A tryptophan sat on one strand of this site, near a histidine, offering a broad aromatic face to a binder. The target was single-stranded DNA-binding protein from Enterobacteriaceae, and the binder was a helical minibinder of 91 residues. All the structures and binding effects described here were predicted by computer, not measured in a laboratory.

Target sequence: MAKGINRVTLVGYLGQEPKIFREAEIAVAKLSLATSEEWTDKLTGEEKKQTEWHHVTLFGKLADVAEKFLHTGSLIFVEGQLQTHRWKDQSDIERYTTEIVVKHGGTMQMLGQATGTQSELLASSPIDFDEDA

Starting design: DRRFDIDSPEIRELAYRLVKLMIYIFYDDEDEENSADARELREIAELLRDGDPETGFAKLRAFAERLREENGGSGRYYFFRLALRALRRNS

At the start, the binder's helix 1 lay against target F21 and E23, helix 2 reached target H85 and W87, and helix 5 covered target I26, V28 and F59. Each trial made its replacements in the binder, starting from the best design so far, and they were carried forward only if the prediction improved.

## Trial 1: positions 78 and 90

For Y to L at position 78 and N to R at position 90, the predicted outcome was a gain of affinity. Both sat in helix 5. Y78 had rested against target F59 and K103, whereas leucine lay against F59 and F129, a good match for a nonpolar side chain. N90 had only grazed target E25, but the longer, positively charged arginine formed a salt bridge with it. Either could have supplied the gain, and both were kept.

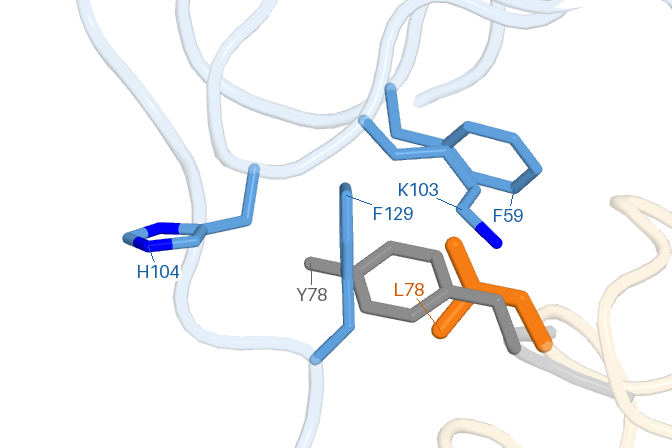
Y to L at position 78 near target F59, K103 and F129, with the old side chain gray, the new one orange and target residues blue. Only one of the repeated predictions is pictured each time, with dashes for its possible hydrogen bonds; the discussion ignores those that don't recur across predictions.

## Trial 2: positions 34 and 79

Following N to S at position 34 and F to Y at position 79, the binder was expected to hold the target less tightly. In helix 2, position 34 shifted from target Q90 to D89, and binder E30 took over E32's contacts with target H85 and W87. Y79 touched target I26 just as phenylalanine had. Its hydroxyl may have suited that greasy surface poorly, though the contacts gave no clear explanation.

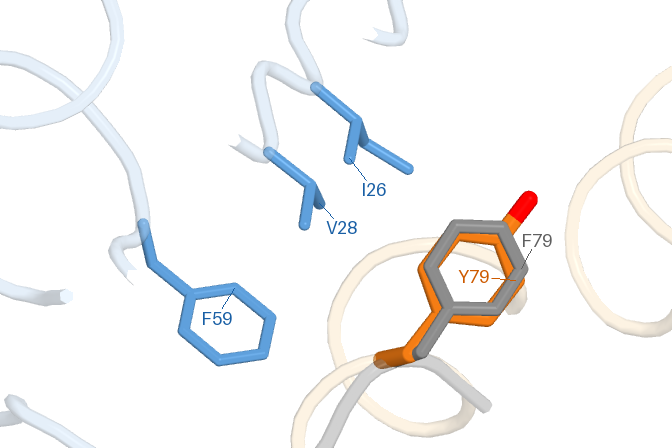
F to Y at position 79, with target I26, V28 and F59.

## Trial 3: positions 76 and 90

With R to N at position 76 and R to K at position 90, the modelled association seemed to deteriorate sharply. No reliable placement on the target emerged. R76, in helix 5, had leaned on target H85 and hydrogen-bonded to it, while R90 had paired with target E25. Lysine preserved the charge but lacked arginine's broad hydrogen-bonding tip, and asparagine tends to destabilize helices. Either might have mattered.

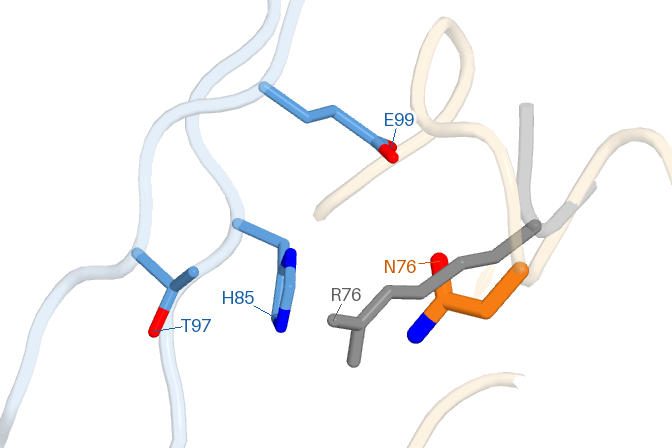
R to N at position 76, with target H85, T97 and E99.

## Trial 4: positions 82 and 90

L to K at position 82 and R to H at position 90 probably left the binder much more weakly bound, going by the prediction. The model could not settle on a complex. L82, in helix 5, had covered target I26 and F59, where a charged lysine would be costly to bury. Histidine, shorter than arginine and mostly neutral, was also a poor candidate to preserve the bridge to target E25.

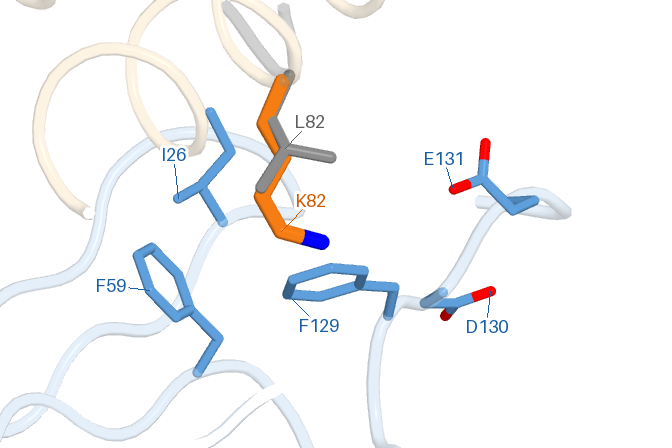
L to K at position 82, with target I26, F59 and F129.

## Trial 5: positions 18 and 21

It seemed that L to R at position 18 and L to G at position 21, placed in the best design so far, were unfavorable to predicted binding. In helix 1, L18 had touched target E23; arginine made a salt bridge there and reached F21 and I26 too. Glycine, however, hardly met target F21, which L21 had covered. Binder Y24 and I25 gained contact with target K19, but I25 left target V28 and R90 lost its bridge to E25. The new charge pair apparently could not offset those losses.

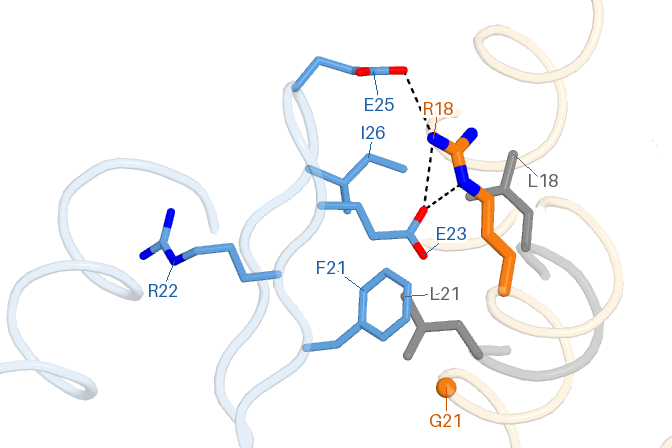
L to R at position 18 and L to G at position 21, with target F21, E23 and I26.

## Trial 6: positions 24 and 79

For Y to F at position 24 and F to H at position 79, the computed result was a large loss of affinity. The binder's position became uncertain. Y24, in helix 1, had lain against target F21, and its replacement removed only a hydroxyl. Histidine at 79 put a polar ring where phenylalanine had met target I26. That looked the harsher change, although the two were not separated.

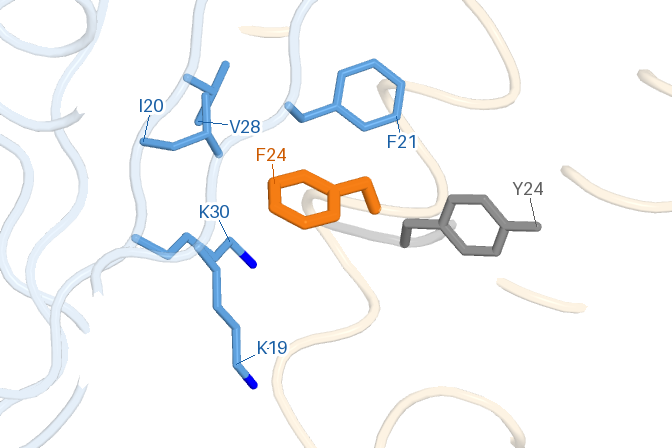
Y to F at position 24, with target K19, F21 and V28.

## Trial 7: positions 18 and 32

Following L to K at position 18 and E to P at position 32, the binder was predicted to bind far less tightly. There was no dependable complex to inspect. L18 had touched target E23, which lysine could in principle have complemented. E32 had hydrogen-bonded to target H85 and T97 and rested on W87. Proline, lacking a backbone amide hydrogen, may have distorted helix 2 at that spot.

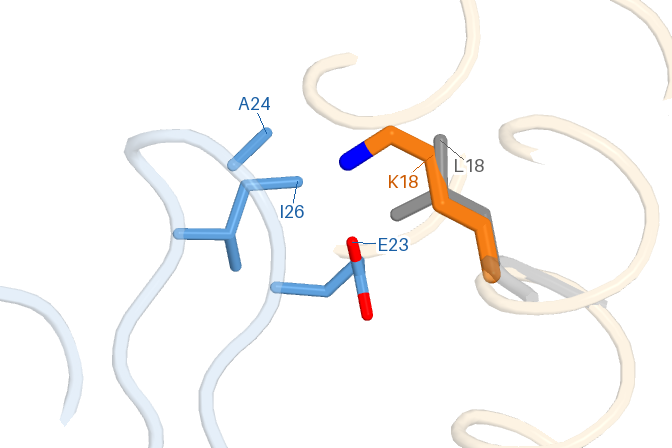
L to K at position 18, laid onto the earlier design's pose, with target E23, A24 and I26.

## Trial 8: positions 24 and 78

With Y to F at position 24 and L to G at position 78, the predicted association appeared to worsen greatly. The binder found no convincing seat. Glycine removed the side chain that had touched target F59 and F129, and could have loosened helix 5. Yet F24, replacing the tyrosine beside target F21, had also featured in trial 6, so it remained a suspect.

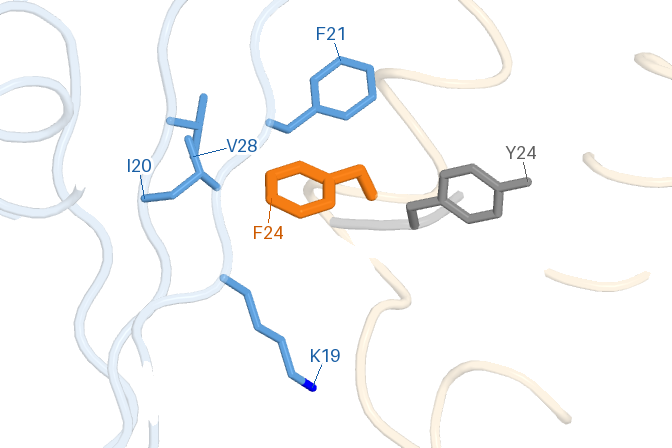
Y to F at position 24, with target K19, I20, F21 and V28.

## Trial 9: positions 32 and 76

In the model, E to A at position 32 and R to A at position 76 probably left the binder holding the target more tightly. E32's hydrogen bonds to target H85 and T97 disappeared, as did R76's to H85, but A32 still touched target W87 and A76 still touched H85. Binder S74 also lost a backbone hydrogen bond to target Q83.

Meanwhile Y27, in a binder loop, settled against H85 and W87 and hydrogen-bonded to the histidine. The small, helix-friendly alanines may have made room for it. Both were carried forward.

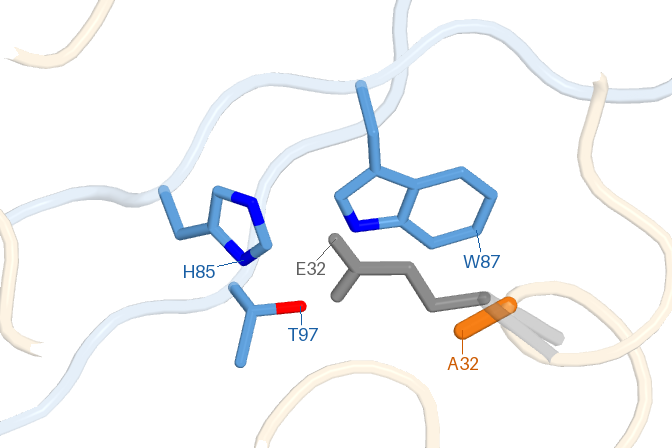
E to A at position 32, with target H85, W87 and T97.

## Trial 10: positions 14 and 82

L to R at position 14 and L to V at position 82, introduced into the best design so far, seemed highly unfavorable to computed binding. No trustworthy arrangement resulted. L14, in helix 1, had touched target E23, so arginine offered a plausible charge partner. L82 had spanned target I26, F59 and F129, and valine, shorter and less comfortable in a helix, may have been unable to fill that space.

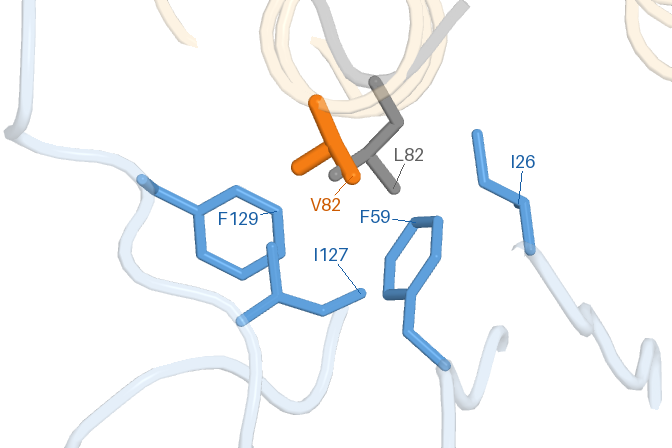
L to V at position 82, with target I26, F59, I127 and F129.

## Trial 11: positions 71 and 76

For N to T at position 71 and A to S at position 76, the prediction was a steep drop in affinity. The docking was left unresolved. N71, in a loop, had lain against target H85 and R86 and hydrogen-bonded to the R86 backbone, which the shorter threonine might not reach. Serine added a hydroxyl where A76 had met H85 and, like asparagine earlier, favored a helix less than alanine did.

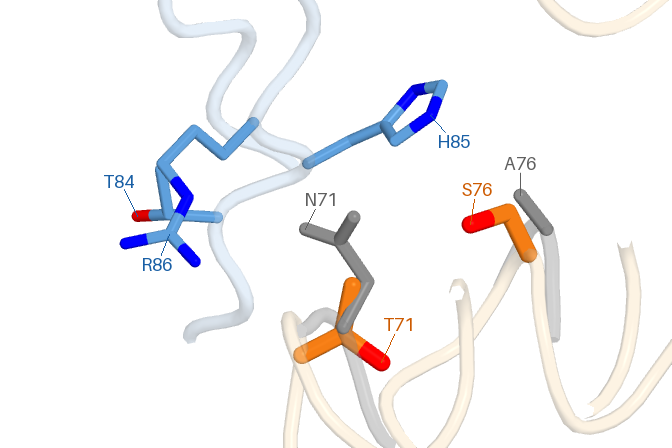
N to T at position 71 and A to S at position 76, laid onto the earlier design's pose, with target T84, H85 and R86.

## Trial 12: positions 25 and 67

Following I to M at position 25 and L to F at position 67, the binder was expected to bind much less tightly. I25, in helix 1, had fitted against target F21, V28 and K30. The more flexible methionine retained the V28 contact and the backbone hydrogen bond to K30, but left F21. In helix 4, L67 had skimmed target H85, while phenylalanine made no lasting contact. Losing F21, or crowding within the binder, could have been responsible.

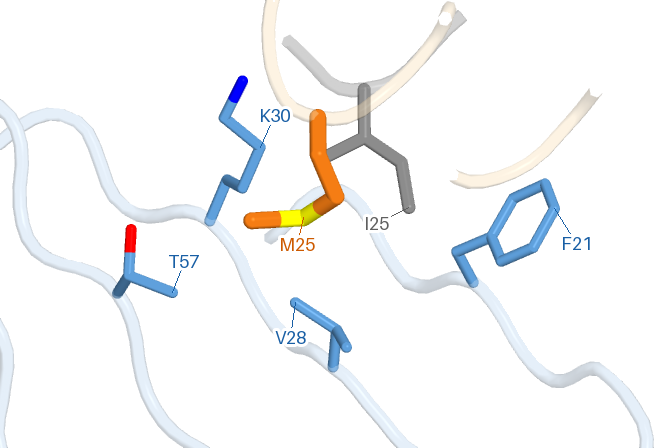
I to M at position 25, with target F21, V28 and K30.

## Trial 13: positions 17 and 34

With R to Q at position 17 and N to V at position 34, the computed association seemed to deteriorate badly. Q17 still touched target E23 from helix 1, but without a complementary charge. V34 met target D89 and Q90, polar company for valine, where asparagine had only brushed Q90. Binder E70 and R81 gained links to target R86 and F129. Against that, Y27 left target W87, and binder D28 and D31 lost salt bridges to target K30 and R95, suggesting a disturbance around helix 2.

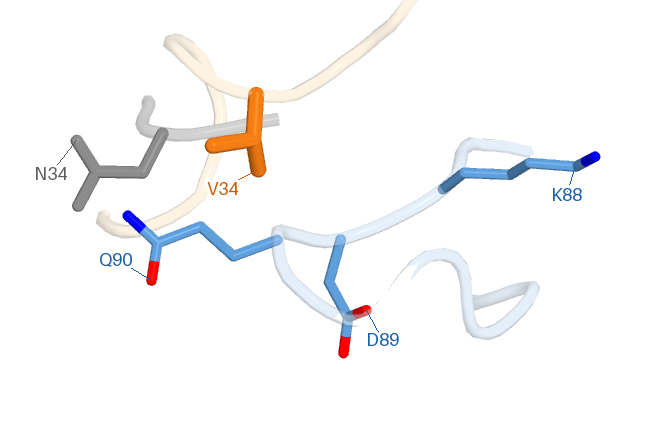
N to V at position 34, with target K88, D89 and Q90.

## Trial 14: positions 27 and 76

Y to L at position 27 and A to W at position 76 probably left the binder far more loosely bound, as modelled. Leucine kept Y27's contact with target W87 but lost both its packing and its hydrogen bond with H85. W76 touched both target rings, where alanine had touched only H85, and binder F26 and S74 gained backbone hydrogen bonds to target H85 and Q83. Bulk from position 76 was apparently no substitute for the tyrosine.

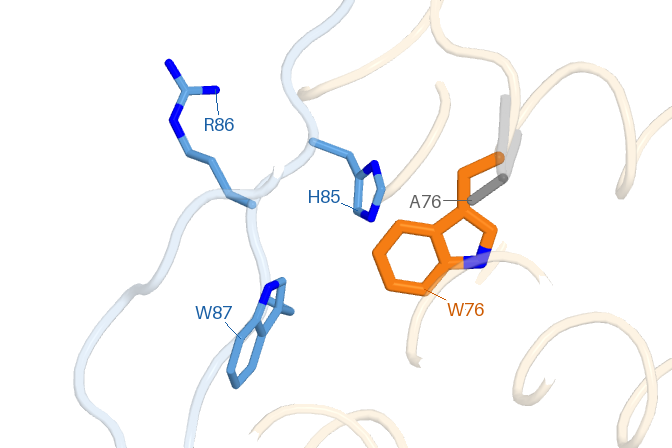
A to W at position 76, with target H85, R86 and W87.

## Trial 15: positions 78 and 79

It appeared that L to V at position 78 and F to V at position 79 were unfavorable to predicted binding in the best design so far. V78 retained leucine's contacts with target F59 and K103 and added F129. V79, though, touched F59 in place of I26 and V28. Binder L14, L21 and Y27 also came away from target E23, F21 and W87, respectively. Losing the large ring at 79 may have shifted the binder's seating.

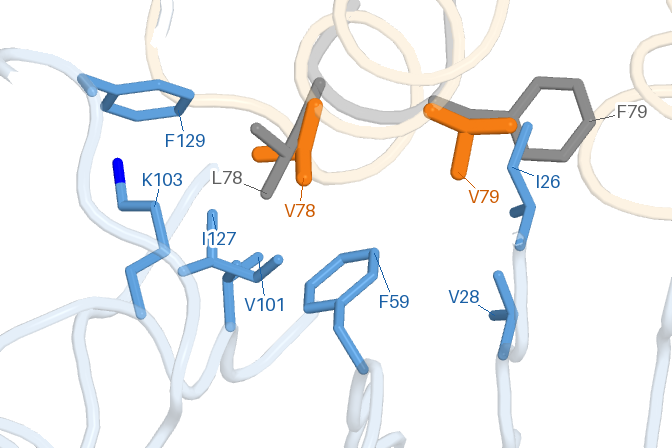
L to V at position 78 and F to V at position 79, with target I26, V28, F59, K103 and F129.

## Trial 16: positions 17 and 79

For R to Q at position 17 and F to V at position 79, the modelled outcome was a major loss of affinity. Q17 remained against target E23, and V79 again traded target I26 and V28 for F59. Binder R81 and L82 gained contacts with target F129 and I127, but L14 left target E23, Y27 left W87, and D28's bridge to K30 broke. Both trials containing Q17 had large predicted losses, hinting that the charge mattered, though it was never tested alone.

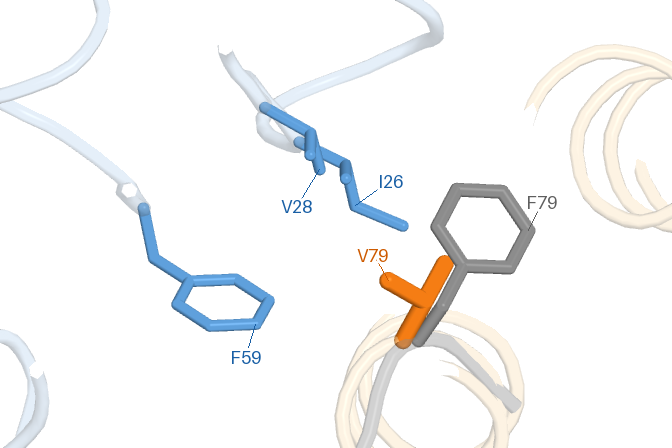
F to V at position 79, with target I26, V28 and F59.

## Trial 17: positions 14 and 35

Following L to H at position 14 and S to Y at position 35, the binder was predicted to grip the target far less tightly. Its placement could not be pinned down. L14 had touched target E23, and S35, in the loop after helix 2, had nestled against target W87. Tyrosine may have been too large there, although histidine, like arginine before it, might also have disturbed helix 1's nonpolar packing.

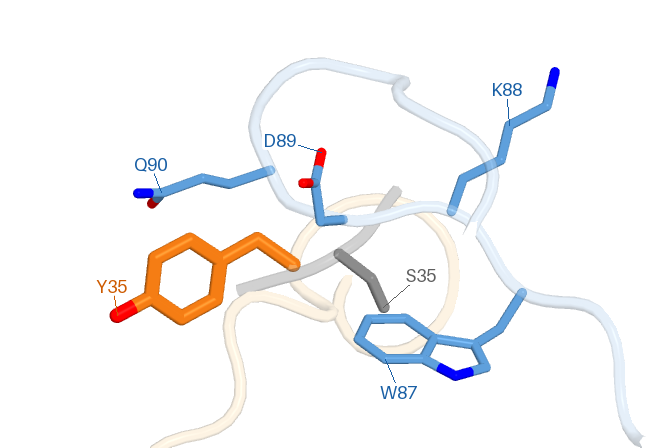
S to Y at position 35, with target W87, K88, D89 and Q90.

## Trial 18: positions 24 and 25

With Y to P at position 24 and I to A at position 25, the predicted association seemed to improve. By this stage Y24 had no consistent target contact, whereas proline rested on target F21, a favorable pairing of rings. Alanine gave up I25's packing with target V28 and K30 but kept F21 and the backbone hydrogen bond to K30.

Binder R81 gained packing and a hydrogen bond to the backbone of target F129, and L82 reached target I127, while Y27 left W87 and D28 lost its bridge to K30. The compact pair may have let the binder settle differently. Both replacements were kept.

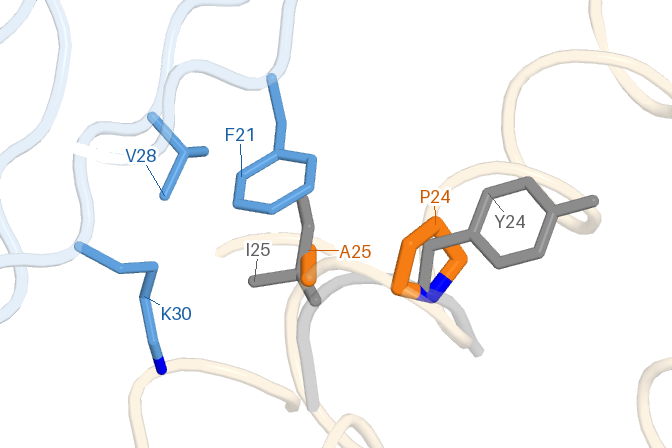
Y to P at position 24 and I to A at position 25, with target F21, V28 and K30.

## Trial 19: positions 10 and 78

E to A at position 10 and L to Y at position 78 probably left the binder bound about as tightly, according to the model. Neither residue at position 10, in helix 1, held a target contact. Y78 kept target F59 and K103 but lost F129. Binder R81 and L82 let go of target F129 and I127, while F26 gained target F59, perhaps in compensation. Neither replacement was carried forward.

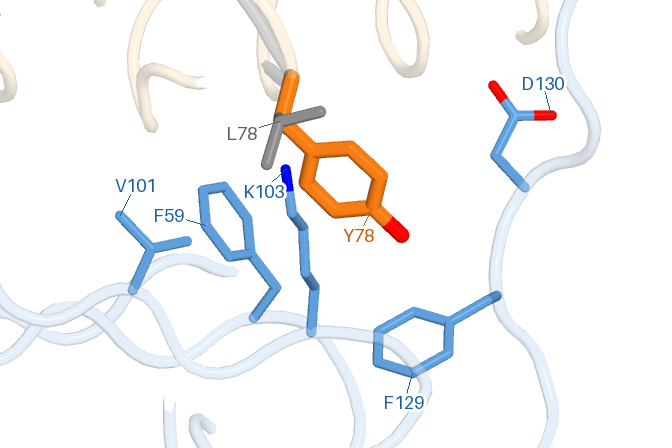
L to Y at position 78, with target F59, K103 and F129.

## What the predictions favored

The overall best design came from trial 18. It carried P24, A25, A32, A76, L78 and R90, had a confidently modelled interface, and was predicted to bind far better than the start.

Final design: DRRFDIDSPEIRELAYRLVKLMIPAFYDDEDAENSADARELREIAELLRDGDPETGFAKLRAFAERLREENGGSGAYLFFRLALRALRRRS

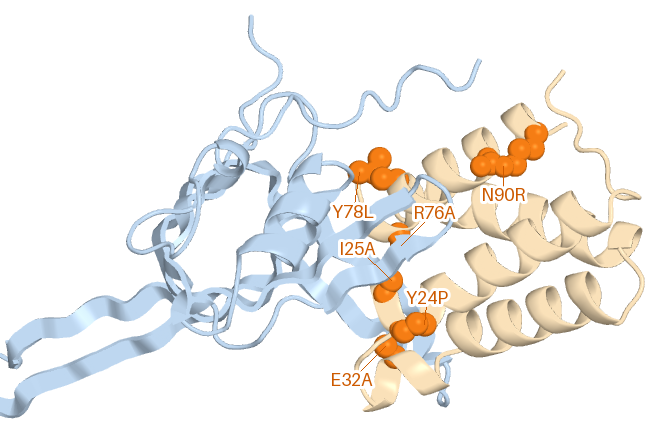
The whole final complex, with the target pale blue, the binder pale orange and the side chains that differ from the start as orange spheres.

Because replacements came in pairs, preferences at single positions remained inferences. The predictions favored nonpolar cover for target I26, V28, F59 and F129, supplied by binder F79 and L82 with leucine or tyrosine at 78. Target F21 suited binder L21 and the compact P24 and A25. Around target H85 and W87, the favored arrangement was small residues at binder positions 32, 35 and 76, with Y27 hydrogen-bonding to H85 and N71 to the R86 backbone.

Charges complemented the rim. Binder R17 paired with target E23, R89 and R90 with E25, and R81 and R85 with the acidic tail at E131 and D132, while binder D28 and D31 met target K19 and R95.

The predictions argued against polar or smaller residues at 79 and 82, glycine at 21 or 78, proline at 32, bulky rings at 35 or 76, and giving up the arginines at 17 and 90. A new salt bridge or hydrogen bond did not ensure a predicted gain, especially when nonpolar packing was lost with it.